Substitutions in a nanobody against a Nonlabens HPt domain-containing protein

Target, an HPt domain-containing protein from Nonlabens: MSLTVLPLIDLRESFDNDKDILGSILDIFMVEVPEDCLLLRQSIESGDYTTAGMQAHKVKSSYRTLGITEMAIILQEIEDRAKNKNNMQDIPNLLAQFNENYEQINAQVLYTKEHL

Starting nanobody binder, numbered sequentially along the chain: EVQLVESGGGLVQPGGSLRLSCAASGRSISTYQLAWYRQAPGKGRELVAGINFAGKAKYADSVKGRFTISRDNAKNTLYLQMNSLRPEDTAVYYCAALKDPLVLPPYAEEDDFEYWGQGTLVTVSS

The two are predicted to dock like this:
Amino acid sequence: MSLTVLPLIDLRESFDNDKDILGSILDIFMVEVPEDCLLLRQSIESGDYTTAGMQAHKVKSSYRTLGITEMAIILQEIEDRAKNKNNMQDIPNLLAQFNENYEQINAQVLYTKEHL
Amino acid sequence: EVQLVESGGGLVQPGGSLRLSCAASGRSISTYQLAWYRQAPGKGRELVAGINFAGKAKYADSVKGRFTISRDNAKNTLYLQMNSLRPEDTAVYYCAALKDPLVLPPYAEEDDFEYWGQGTLVTVSS
Repeated sequence: MSLTVLPLIDLRESFDNDKDILGSILDIFMVEVPEDCLLLRQSIESGDYTTAGMQAHKVKSSYRTLGITEMAIILQEIEDRAKNKNNMQDIPNLLAQFNENYEQINAQVLYTKEHL
Repeated sequence: EVQLVESGGGLVQPGGSLRLSCAASGRSISTYQLAWYRQAPGKGRELVAGINFAGKAKYADSVKGRFTISRDNAKNTLYLQMNSLRPEDTAVYYCAALKDPLVLPPYAEEDDFEYWGQGTLVTVSS
């Protein structure tokens, strides 16, 4: 398989490479991000763009902390459109782009925790 | 609920020093990410320094080497030591706190912070 370890550059620097702390943070990611993403998806489907903007922001921050920049960029696009109520017709396609790699990245996060 | 109160601001000459304090009450801040922000007249609020719950500090480029952020969890207090002050450091300084471990200070945005102080004015003028 092509799973690779996430470098976690900023996270490792922030906690002096303490593997117990890093592992705990990855565990929190694996629990909270799926919950936040479910709410993000539900809010987009129901047209609740206030909630969608807040959830996109929260999930973006989680991906940035792990250095997963490509996912954070997509979420920034969703956040901006939802909060500014501008070009909101683009949001379903942006969510589809986000979902394209979502499961692979979750597997990569677990793999990274197993190889700290 | 956390309440944050800043103190230590004032008028100082260029090259001078000030030490800001941020006293927290209501809950222990030991598990919180903490930061100092500042807002100059007519400008947006900007990050000055952040410190994570493990005590690791990060600084804006404009203050690196001159400012030191620190925390004293036993006193429930955040500090900012400001040395070699310049006129462009003139601003209202705010302390802020957030609990989420998935938000690191370099990437934390203003609206990630759950609690804010009222601010303390620092004026650097000859």

All structures and effects on binding came from a predictive model and its assessment of the interface, and none was measured.

1. The binder substitution P106I, in CDR3, gave a predicted gain over the starting design, and this candidate became the reference. Neither proline nor isoleucine made steady contact with the target, and binder L104 lost its packing against target S14 and F15, so the contacts did not explain the gain. Removing the proline ring may have relaxed a constraint on the loop backbone.

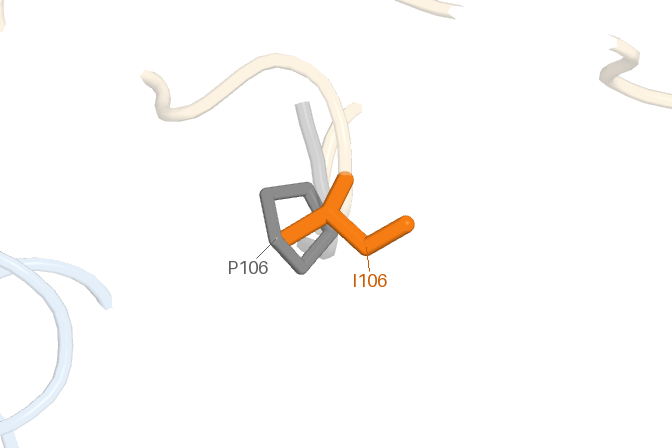
P106I, with the old side chain in gray and the new in orange; target residues, otherwise blue, are too distant to be drawn. The close-ups each come from a single predicted structure, whose polar contacts are dashed; only those that persist from model to model count as bonds in the text.

2. With V103H in CDR3, predicted binding was much weaker, and the reference was kept. Valine had only grazed target S61 and T65, whereas histidine packed against S61 and hydrogen-bonded to it. Binder L104 regained contact with target F15 but lost its backbone hydrogen bond to target T65, and binder E109 lost its salt bridge to target R64. The larger ring probably displaced the loop at the expense of these interactions.

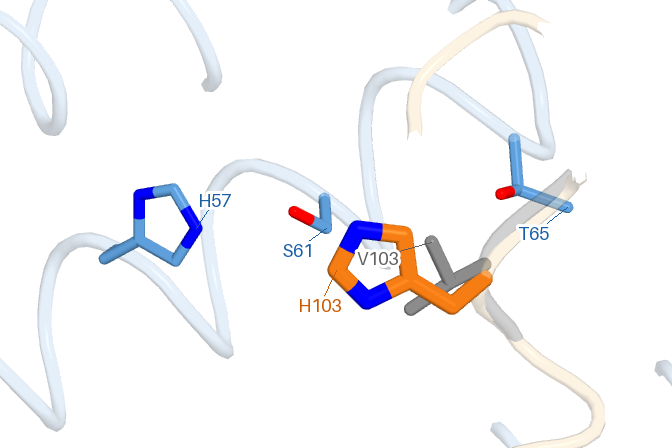
V103H, shown with target H57, S61 and T65.

3. D112T in CDR3 produced a large predicted loss and was not retained. Aspartate had both packed against target H57 and hydrogen-bonded to it, while threonine kept only the hydrogen bond. This small difference did not account for the size of the loss, although threonine, which branches next to the backbone, may have suited the local loop shape poorly.

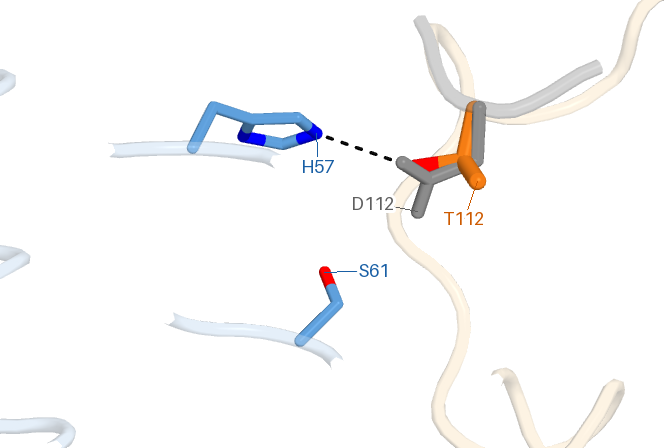
D112T, shown with target H57 and S61.

4. The predicted effect of D100S in CDR3 was neutral, leaving the reference in place. Serine removed a negative charge near target E32 and made no steady contact of its own. Binder D111 gained packing and a hydrogen bond with target H57 but also approached the acidic target E79, so one repulsion may have been exchanged for another.

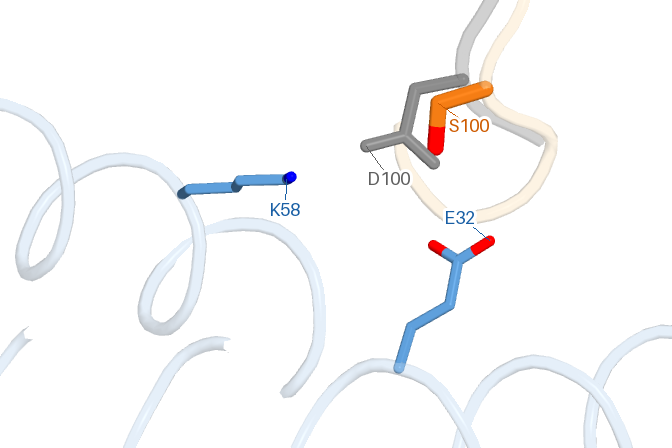
D100S, shown with target E32 and K58.

5. Q33N in CDR1 left predicted binding about the same and was not carried forward. Neither the longer nor the shorter amide engaged the target steadily. Binder F53 lost its packing against target I21, apparently at little cost.

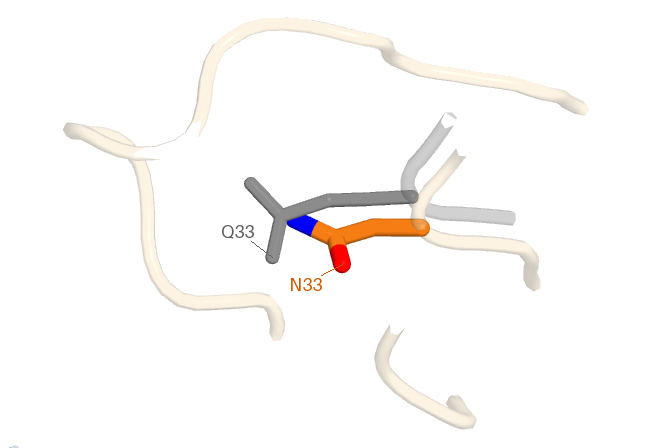
Q33N, with no target residue near enough to be drawn.

6. The candidate with Y107V in CDR3 was level with the reference by the score and did not replace it. Tyrosine had hydrogen-bonded to target D10 and rested against both D10 and R64, whereas the smaller valine, lacking a hydroxyl, kept only the R64 contact. Binder L104 regained packing against target S14 and F15, which may have compensated.

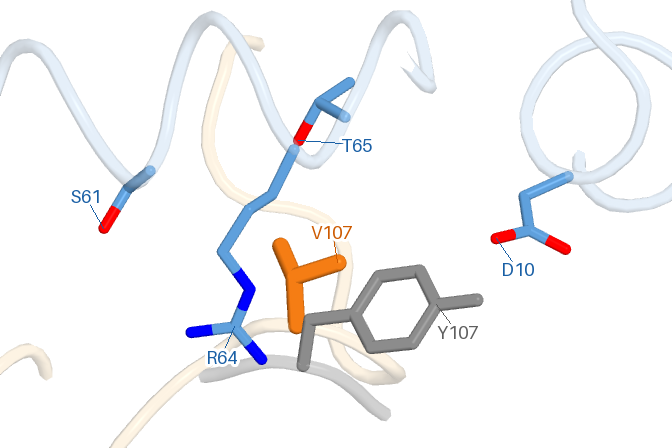
Y107V, shown with target D10, S61, R64 and T65.

7. K58H in the binder's CDR2 made predicted binding stronger and joined P106I in the new reference. Lysine had formed a salt bridge with target E13, while the shorter, mostly uncharged histidine had no steady partner. Elsewhere, binder L104 recovered its packing against target F15. That hydrophobic contact may have contributed, and the salt bridge appeared dispensable, as ion pairs exposed to water often are.

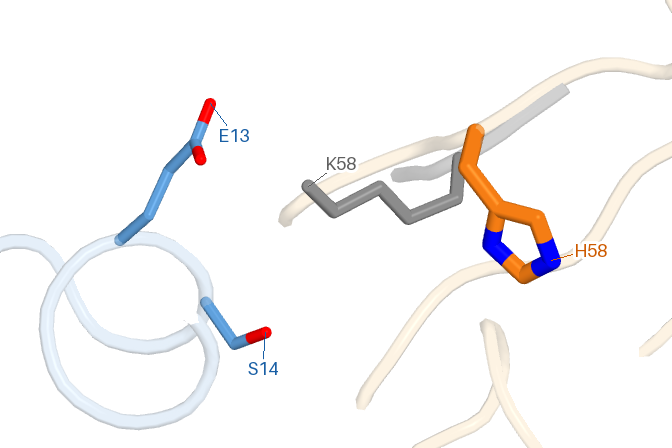
Binder K58H, shown with target E13 and S14.

8. E114D in CDR3 was expected neither to help nor to hurt, and glutamate was kept. The substitution preserved the negative charge and shortened the side chain by one methylene group. Neither residue touched the target consistently, in keeping with the neutral outcome.

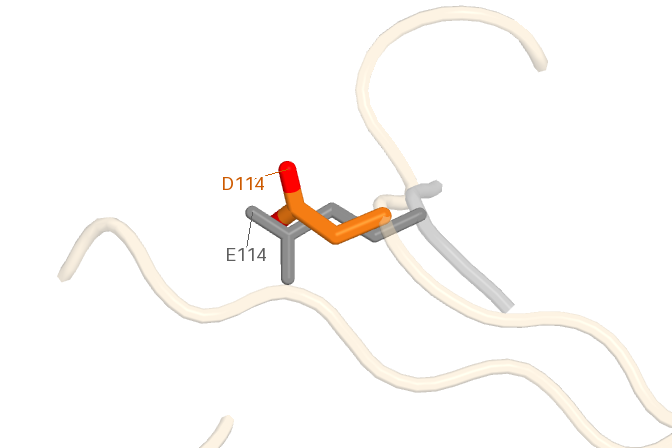
E114D, with no target residue near enough to be drawn.

9. D100N in CDR3 brought no clear predicted change, so the reference stood. Asparagine removed the negative charge beside target E32 and only brushed target K58. Since serine had also been neutral here, the closeness of the two acidic groups probably carried little penalty.

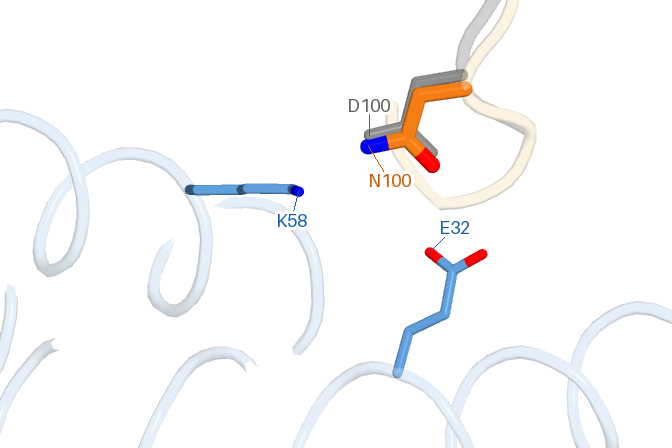
D100N, shown with target E32 and K58.

10. For P105I in CDR3, the predicted effect was positive, and the substitution entered the reference alongside P106I and K58H. Position 105 had no steady target contact before or after, and binder L104 again lost its packing against target F15, leaving the gain unexplained by contacts. As at position 106, replacing proline may have allowed a more favorable backbone conformation.

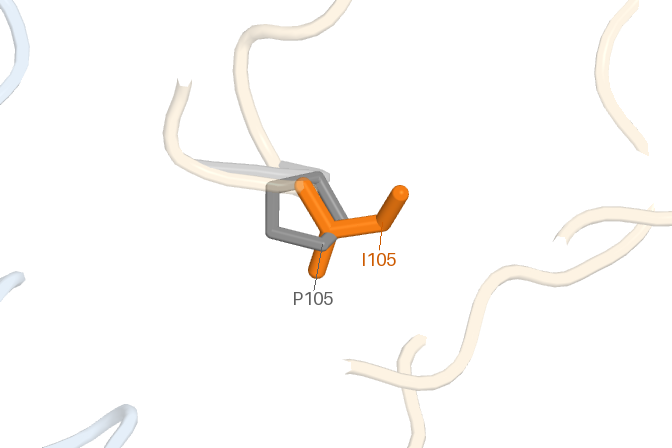
P105I, with no target residue near enough to be drawn.

11. Predicted binding was essentially unchanged by D112Q in CDR3, which was not adopted. Glutamine exchanged aspartate's packing and hydrogen bond with target H57 for a hydrogen bond to target S61. Binder E109 lost its packing against target H57 and its salt bridge to K60, but also moved clear of the like-charged target E79. Neither the charge at position 112 nor its H57 packing therefore seemed essential, suggesting that threonine's shape had caused the earlier loss.

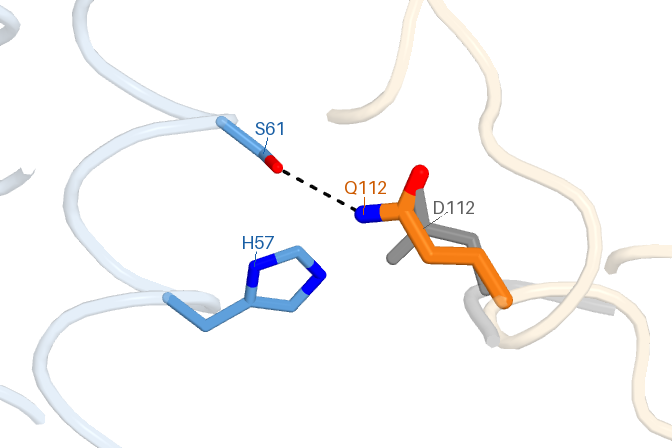
D112Q, shown with target H57 and S61.

12. A54V in CDR2 yielded neither a predicted gain nor a loss, and alanine remained. Both side chains lay against target F15. The two extra methyl groups of valine were accommodated beside the aromatic ring but reached no new partner, which may explain the lack of benefit.

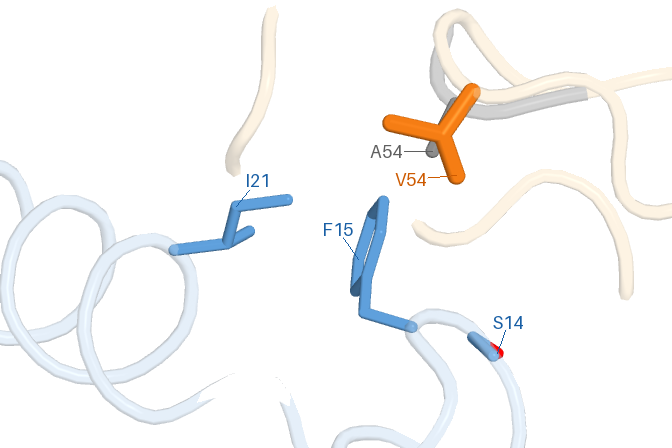
A54V, shown with target S14, F15 and I21.

13. K56N in CDR2 was about equal to the reference by the score and was set aside. Lysine had formed a salt bridge with target D16, hydrogen-bonded to the E13 backbone and packed against S14. Asparagine instead hydrogen-bonded to target D16 and the S14 backbone. A neutral amide thus appeared to serve this polar patch about as well as a positive charge.

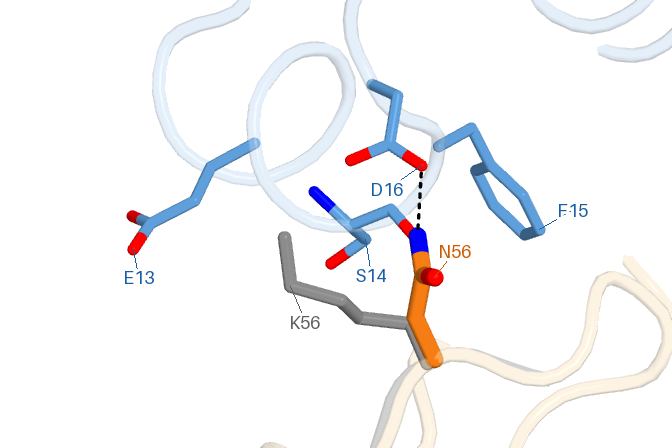
K56N, shown with target E13, S14, F15 and D16.

14. N52S in CDR2 was expected to hurt binding, and the reference kept asparagine. That residue hydrogen-bonded to the backbone of target S14 and packed against target F15, whereas serine made only glancing contact with either. Although also polar, serine was probably too short to maintain these interactions.

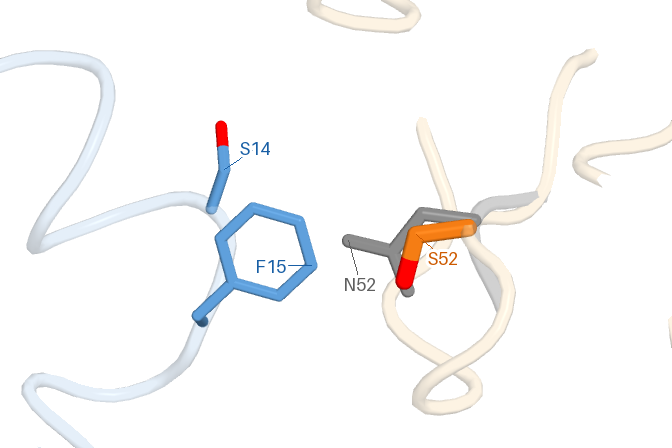
N52S, shown with target S14 and F15.

15. I106K in CDR3 had a neutral predicted effect and was not retained. In the current reference, isoleucine packed against target D10, and lysine replaced this contact with a salt bridge to the same residue. The tolerance of both a hydrophobic and a charged side chain suggested that the earlier gain here owed more to removing proline than to introducing isoleucine.

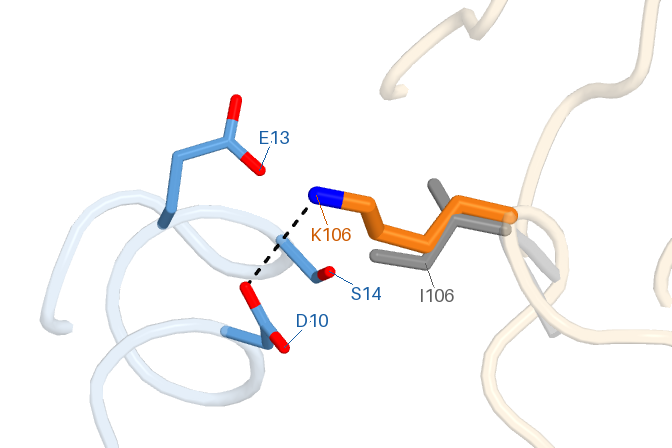
I106K, shown with target D10, E13 and S14.

The best design overall combined the binder substitutions K58H, P105I and P106I. Its predicted binding was much stronger than that of the starting design, and its interface was modelled with confidence.

Final nanobody: EVQLVESGGGLVQPGGSLRLSCAASGRSISTYQLAWYRQAPGKGRELVAGINFAGKAHYADSVKGRFTISRDNAKNTLYLQMNSLRPEDTAVYYCAALKDPLVLIIYAEEDDFEYWGQGTLVTVSS

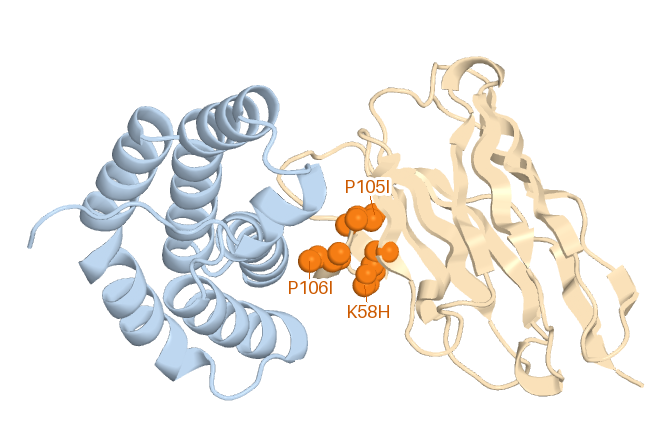
The whole final complex, with the target in pale blue, the binder in pale orange and the side chains that differ from the start as orange spheres.

The predictions favored a binder that engaged this helical site through CDR3 and CDR2. In CDR3, L102 packed against target I28, F29, E32 and S62, and L104 against target D10, L11, S14 and T65, while both made backbone hydrogen bonds to T65. The acidic binder E109 paired with target K60 and R64. These three positions were not varied, so the case for two hydrophobic side chains and a carboxylate rested on contacts alone.

In CDR2, the predictions favored an amide at position 52 that could reach target S14 and F15, with the aromatic F53 and either alanine or valine at 54 also covering F15. Binder position 56 accepted lysine or asparagine opposite target D16, and histidine was preferred to lysine at 58.

The binder residues to avoid, by prediction, were proline at 105 and 106, where isoleucine was superior, serine at 52, and especially histidine in place of the compact valine at 103 and threonine at 112, where aspartate or glutamine served. Neutralizing binder D100 or adding a salt bridge to target D10 offered no predicted advantage.